User: The target is nuclear transport factor 2 from Periophthalmus magnuspinnatus.

Target sequence: MFSQKQHQEEAQQVGSQFVRYYYNLFDTDRQQLQNLYTPESLLYWHGEVCRGSTQISSGITNLPFNKIVHVITTDDHQLTPQNYILSMVIGQLQMDSNRPVNFHETFLLKKESQSWMLINQAFRFTS

Starting nanobody, numbered sequentially along the chain: EVQLVESGGGLVQAGGSLRLSCVASGITRPSFMMAWYRQPPGNERDWVATIILDDTSYADSVKGRFTVSRDNAKNTLYLQMNSLEPEDTATYYCWDADRMIWGQGTLVTVSS

Co-folded model of the target and the binder:
Amino acid sequence: MFSQKQHQEEAQQVGSQFVRYYYNLFDTDRQQLQNLYTPESLLYWHGEVCRGSTQISSGITNLPFNKIVHVITTDDHQLTPQNYILSMVIGQLQMDSNRPVNFHETFLLKKESQSWMLINQAFRFTS
Amino acid sequence: EVQLVESGGGLVQAGGSLRLSCVASGITRPSFMMAWYRQPPGNERDWVATIILDDTSYADSVKGRFTVSRDNAKNTLYLQMNSLEPEDTATYYCWDADRMIWGQGTLVTVSS
């Protein structure tokens, strides 16, 4: 029981670090996000599917925002039975001069060798 | 395949009005978020207005003069532009945030 609790606490720490790293990179140099994906990764953006690191990176890079800032309101992280990290983020997105827009994003992370890779992701703006 | 087509641009005198339309084809459901952007000659594309469901927002430079709206039955996004100034001269593009697609643009020229 302590071992299981310790594994969940480690997943929370890794997930938290990953999403903060992800948003910092997104907000400062989003072309480099491609390195976090695999050829099999999926991004659902408002239900539309981007497949693989190249298509996902192209979609993100081509977003029309000159200045973008993610602010996390709440994030939750858990270790799945398959030893993936499931992360859920609720936050606000400031895009250029727009008023802040709420968003929800889900990440599924898989450890490959020595790195955590983003294999499934879903994003939506919310009201 | 989803496509966006803008129309309604043209030449107008300062102080005049234009209404731009953006018709979406090939969609099965309305987009959550759509926006208007503009690109002045030789410049970067600038944000103009956004609509999220029925909630609207505007760039400071157009607030009070421009109104974004949409008619989901016609799959059409509108931009009503009043009190036009020469600085509003640009190619205007609609953007569908849900589908990450742009229209081809419509040119607006405001003469003094």

Model: Every structure and effect here comes from comparing computed predictions, and none is measured.

User: The first trial is A97F in CDR3, where the alanine's backbone hydrogen-bonds to target W45. I only have budget for variants that improve binding. Does it qualify?

Model: It doesn't; predicted binding is flat. The phenylalanine keeps that bond and nestles against target W45, F65, M95, F123 and F125, so the contacts don't explain the lack of gain.

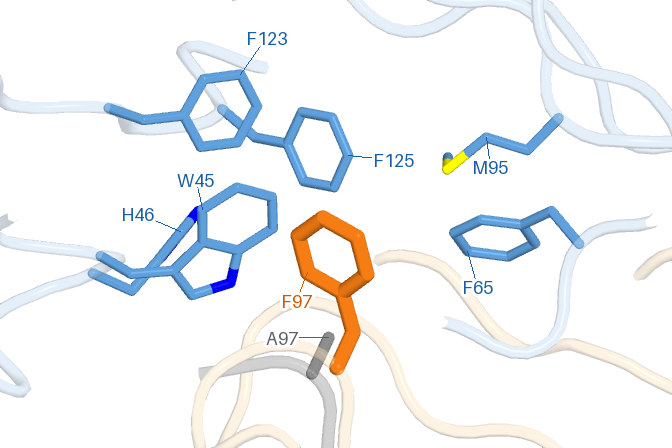
A97F near target W45, F65 and F125, with the old side chain gray, the new one orange and target residues blue. Dashes in these pictures mark polar contacts in a single prediction; the text counts only contacts that most of the models share.

User: In CDR1, R29 forms a salt bridge with target E48 and a hydrogen bond to the H46 backbone. Claim: R29H binds better than the running best. Agree or disagree?

Model: Disagree; it's predicted to be about equal. Histidine makes no lasting contact. The arginine also sits near target R124, so relief from repulsion may offset the lost bonds.

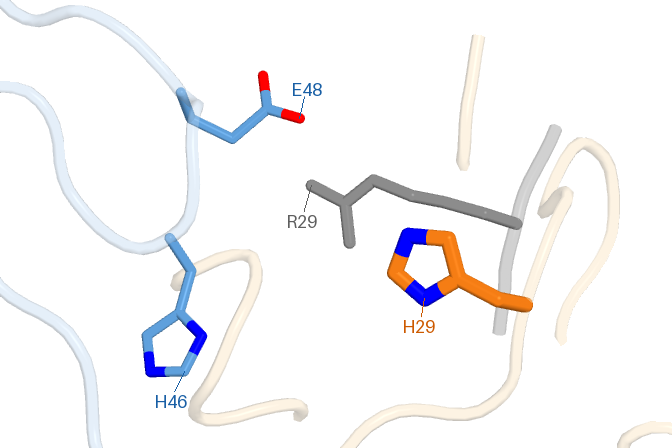
R29H with target H46 and E48.

User: In CDR3, D98 rests against target H46, and M100 against W45, G59 and L63. Tag D98Y/M100S as better, worse or tie.

Model: Worse, by a wide predicted margin, and the model can't place it reliably. Serine may be too short to cover that hydrophobic patch, but the tyrosine could also be responsible.

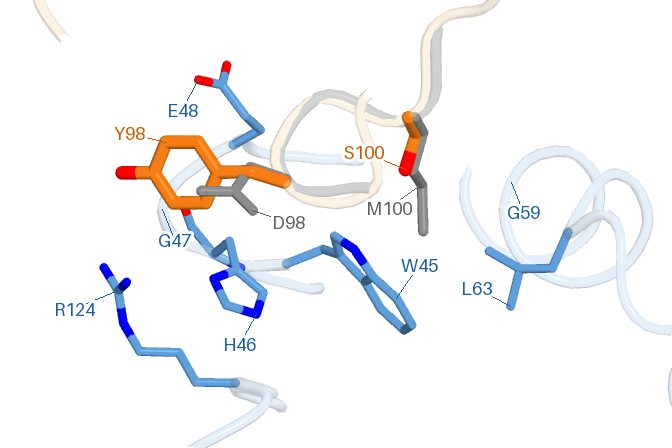
D98Y/M100S overlaid on the earlier pose, near target W45, H46 and L63.

User: W95 in CDR3 lies against target L63, P64 and F65, next to the patch under binder M100. What's the likely effect of W95F/M100L?

Model: Likely a loss in binding, with an uncertain pose. Both substitutions stay hydrophobic, which suggests that shape or reach matters at one or both positions.

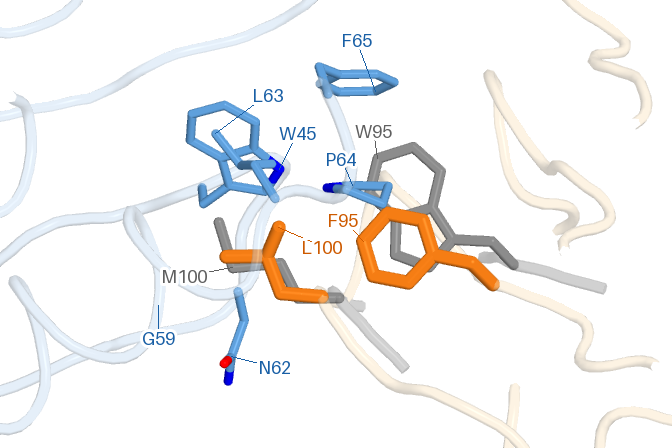
W95F/M100L with target W45, L63, P64 and F65.

User: T56 in CDR2 grazes target R99, and binder D98 contacts target H46. Is T56Y/D98H an upgrade or a downgrade?

Model: A predicted downgrade. No dependable pose emerges to show which new ring is the problem.

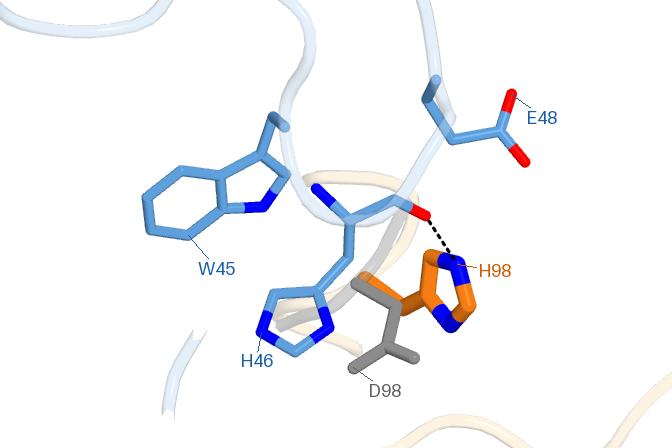
D98H with target W45, H46 and E48.

User: D98R changes that same neighbor of target H46 on its own. Does it earn a place in my budget?

Model: It doesn't; computed binding is level. The arginine hydrogen-bonds to the target's H46 backbone and touches E48, while binder R29 and R99 lose their respective contacts there. That looks like a trade, and the starting design remains the running best.

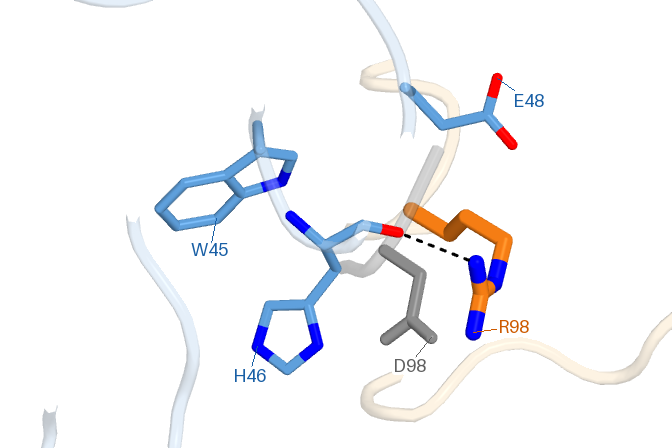
D98R with target W45, H46 and E48.

User: S57 in CDR2 only brushes target N98 and R99, while binder M100 covers target W45, G59 and L63. Claim: S57N/M100R is the better binder. Agree?

Model: Agree, it's predicted to bind better and becomes the running best. The asparagine settles against target N98. The arginine keeps methionine's partners, probably through its long aliphatic stem. Binder F32 also gains target S127, while binder R99 slips from E48. Neither substitution can be credited alone.

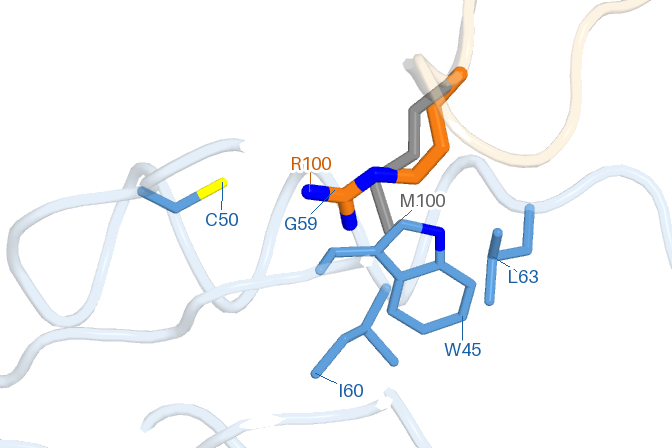
M100R with target W45, G59 and L63.

User: In this design, D55 in CDR2 makes only slight contact with target R99. How would you tag D55W?

Model: Worse, and far worse in the prediction, with no trustworthy pose. A bulky indole may not fit beside this polar target loop.

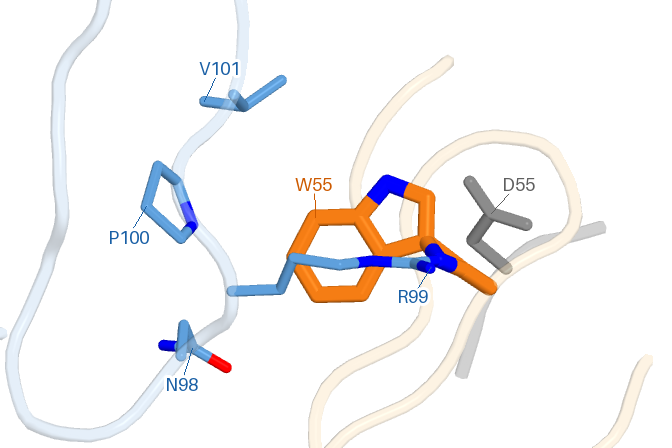
D55W with target N98, R99, P100 and V101.

User: Binder D98 still touches target H46, and R100 lies across target W45, G59 and L63. What's the likely effect of D98I/R100H?

Model: Likely a large loss in binding, and the placement is uncertain. Histidine lacks the flexible reach of methionine and arginine, though a branched isoleucine could also disturb the loop.

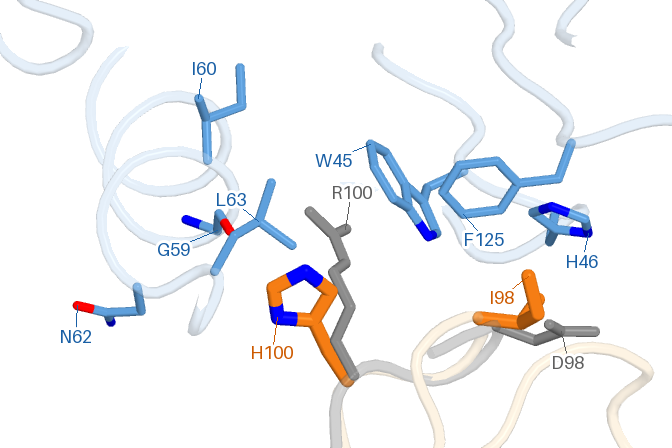
D98I/R100H overlaid on the earlier pose, near target W45, H46 and L63.

User: The binder's own R99, in CDR3, now hardly reaches target E48. Is R99Y an upgrade or a downgrade?

Model: A predicted upgrade, and it joins the running best. Tyrosine sits against E48, perhaps offering a steadier surface than a flexible arginine, despite giving up the complementary charge.

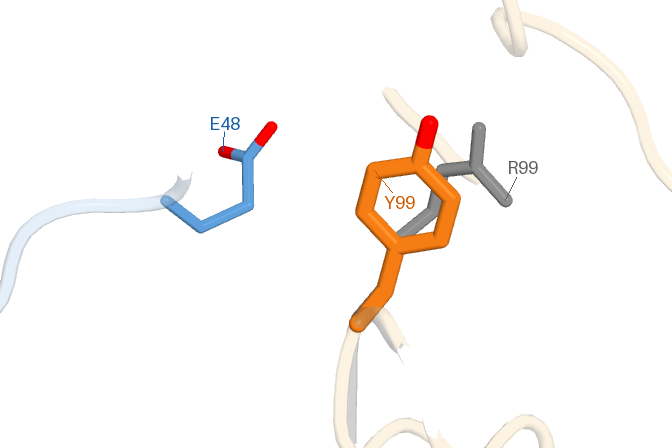
R99Y with target E48.

User: F32 in CDR1 contacts target V101, F125, T126 and S127. Does F32K qualify for my budget?

Model: It doesn't; predicted binding goes down. Lysine retains only F125. A narrow, charged chain probably can't cover this partly hydrophobic surface as a ring does.

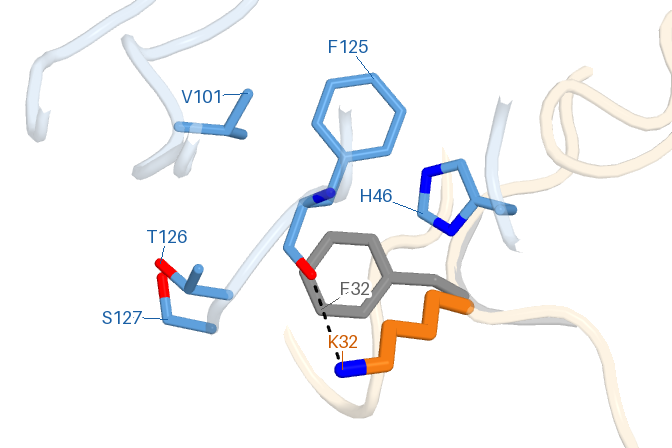
F32K with target V101, F125, T126 and S127.

User: Binder W95 covers target L63, P64 and F65, and Y99 leans on target E48. Claim: W95D/Y99R beats the running best. Agree or disagree?

Model: Disagree; it's predicted to bind much worse. The aspartate scarcely reaches P64 and the pose shifts, although the arginine forms a salt bridge with E48. Replacing an indole with a charge on a hydrophobic patch plausibly costs a lot, but the pair also undoes the earlier R99Y gain.

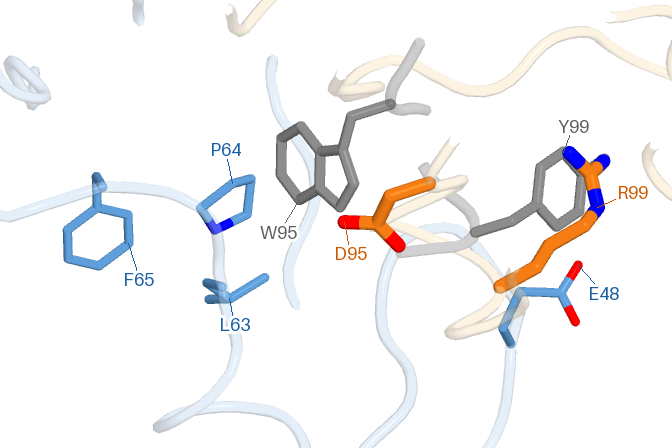
W95D/Y99R with target E48, L63, P64 and F65.

User: In the current running best, binder D55 forms a salt bridge with target R99. Tag D55S.

Model: Better in the prediction, so it's carried forward. Serine only grazes R99, but binder I52 now meets that arginine and binder N57 hydrogen-bonds to target S97. Binder F32 loses target T126, and binder W47 loses S97. A small residue may let CDR2 settle more favorably, which would also fit the result with tryptophan.

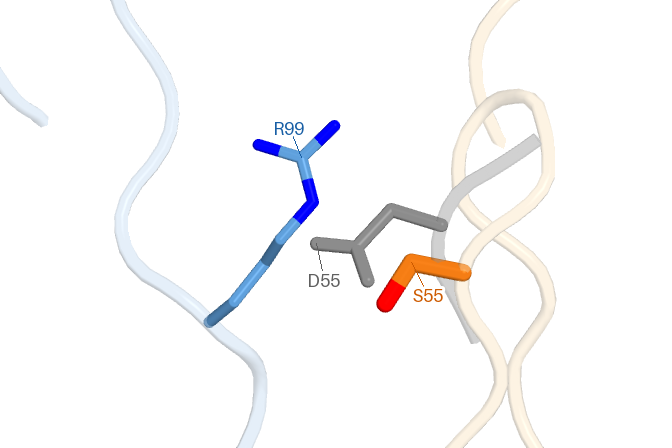
D55S with target R99.

User: L53 in CDR2 lightly touches target R99. What's the likely effect of L53W?

Model: Likely a large loss in binding. The tryptophan merely brushes target S127. Such sparse contacts don't explain the size of the drop, though the bulk might disturb CDR2.

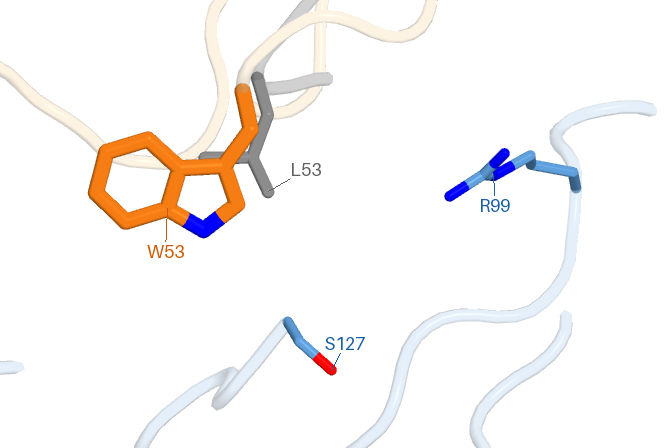
L53W with target R99 and S127.

User: Binder F32 now contacts target V101, F125 and S127, and A97 has its backbone bond to target W45. Is F32V/A97F an upgrade or a downgrade?

Model: A steep predicted downgrade. Valine keeps only F125, while the new phenylalanine makes the same bond and hydrophobic contacts as before. A ring at 97 apparently can't stand in for the one at 32.

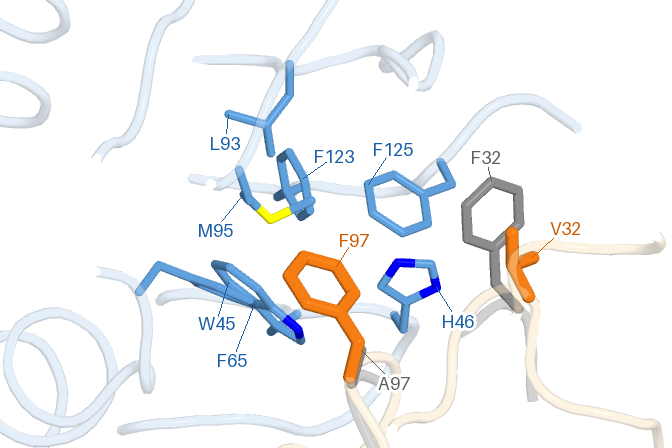
F32V/A97F with target W45, F65, M95 and F125.

User: Now take F32V alone, replacing the same ring against target V101, F125 and S127. Does it make the budget?

Model: It doesn't; predicted binding falls, though less than with the pair, so A97F seems to add to the damage there. Valine again holds only F125. Binder A97 gains that contact too, and D98 gains a backbone bond to target W45, without making up the loss. As both valine and lysine fall short, the ring's breadth probably matters.

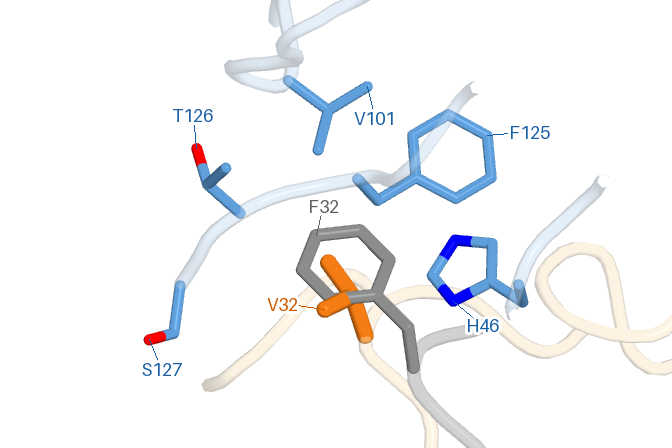
F32V with target V101, F125 and S127.

User: T50 in CDR2 sits against target N98 and hydrogen-bonds to it. Claim: T50L is the better binder. Agree or disagree?

Model: Disagree; it's predicted to bind far worse. Leucine still touches N98 but has no hydroxyl for the bond. Despite a few new contacts, binder Y37 loses its hydrogen bond to the target's P64 backbone, F32 loses target V101, and I52 loses target R99. The larger side chain may be nudging the whole interface.

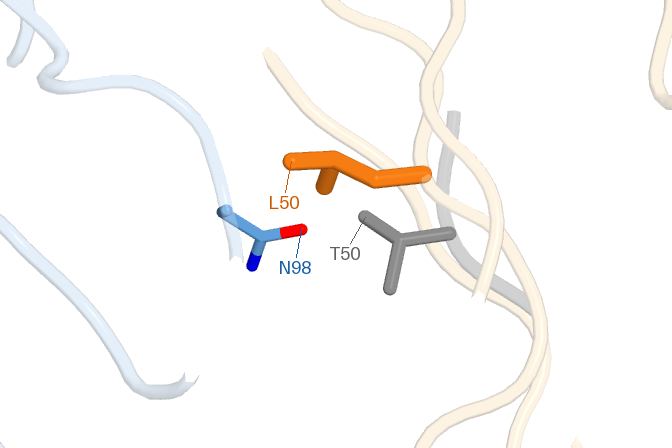
T50L with target N98.

User: Which design is best overall?

Model: The one carrying D55S/S57N/R99Y/M100R, which is predicted to bind far better than the start, with a confidently modelled interface.

Final sequence: EVQLVESGGGLVQAGGSLRLSCVASGITRPSFMMAWYRQPPGNERDWVATIILDSTNYADSVKGRFTVSRDNAKNTLYLQMNSLEPEDTATYYCWDADYRIWGQGTLVTVSS

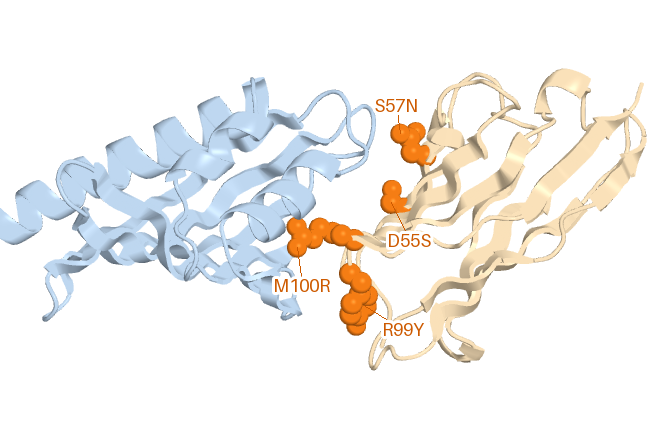
The final complex, with the target pale blue, the binder pale orange and side chains that differ from the start as orange spheres.

User: What does this target want from a binder?

Model: The predictions favor broad aromatic cover on its hydrophobic surfaces: binder F32 on target V101 and F125, and binder W95 on target L63, P64 and F65, with framework Y37 and W102 flanking P64. They favor a long, flexible side chain at binder 100 across target W45, G59 and L63, where the final arginine also hydrogen-bonds to the G59 backbone. The evidence for 95 and 100 comes only from paired substitutions. Tyrosine at binder 99 suits target E48, and alanine suffices at 97 for the backbone bond to target W45.

Along the target's S97 to R99 loop, they favor compact polar residues: binder T50 and N57 for hydrogen bonds, and a small serine at 55.

They argue against tryptophan at binder 53 or 55, leucine at 50, losing the ring at 32 and, less certainly, shrinking 95 or 100. Extra contacts and salt bridges are no guarantee of better predicted binding.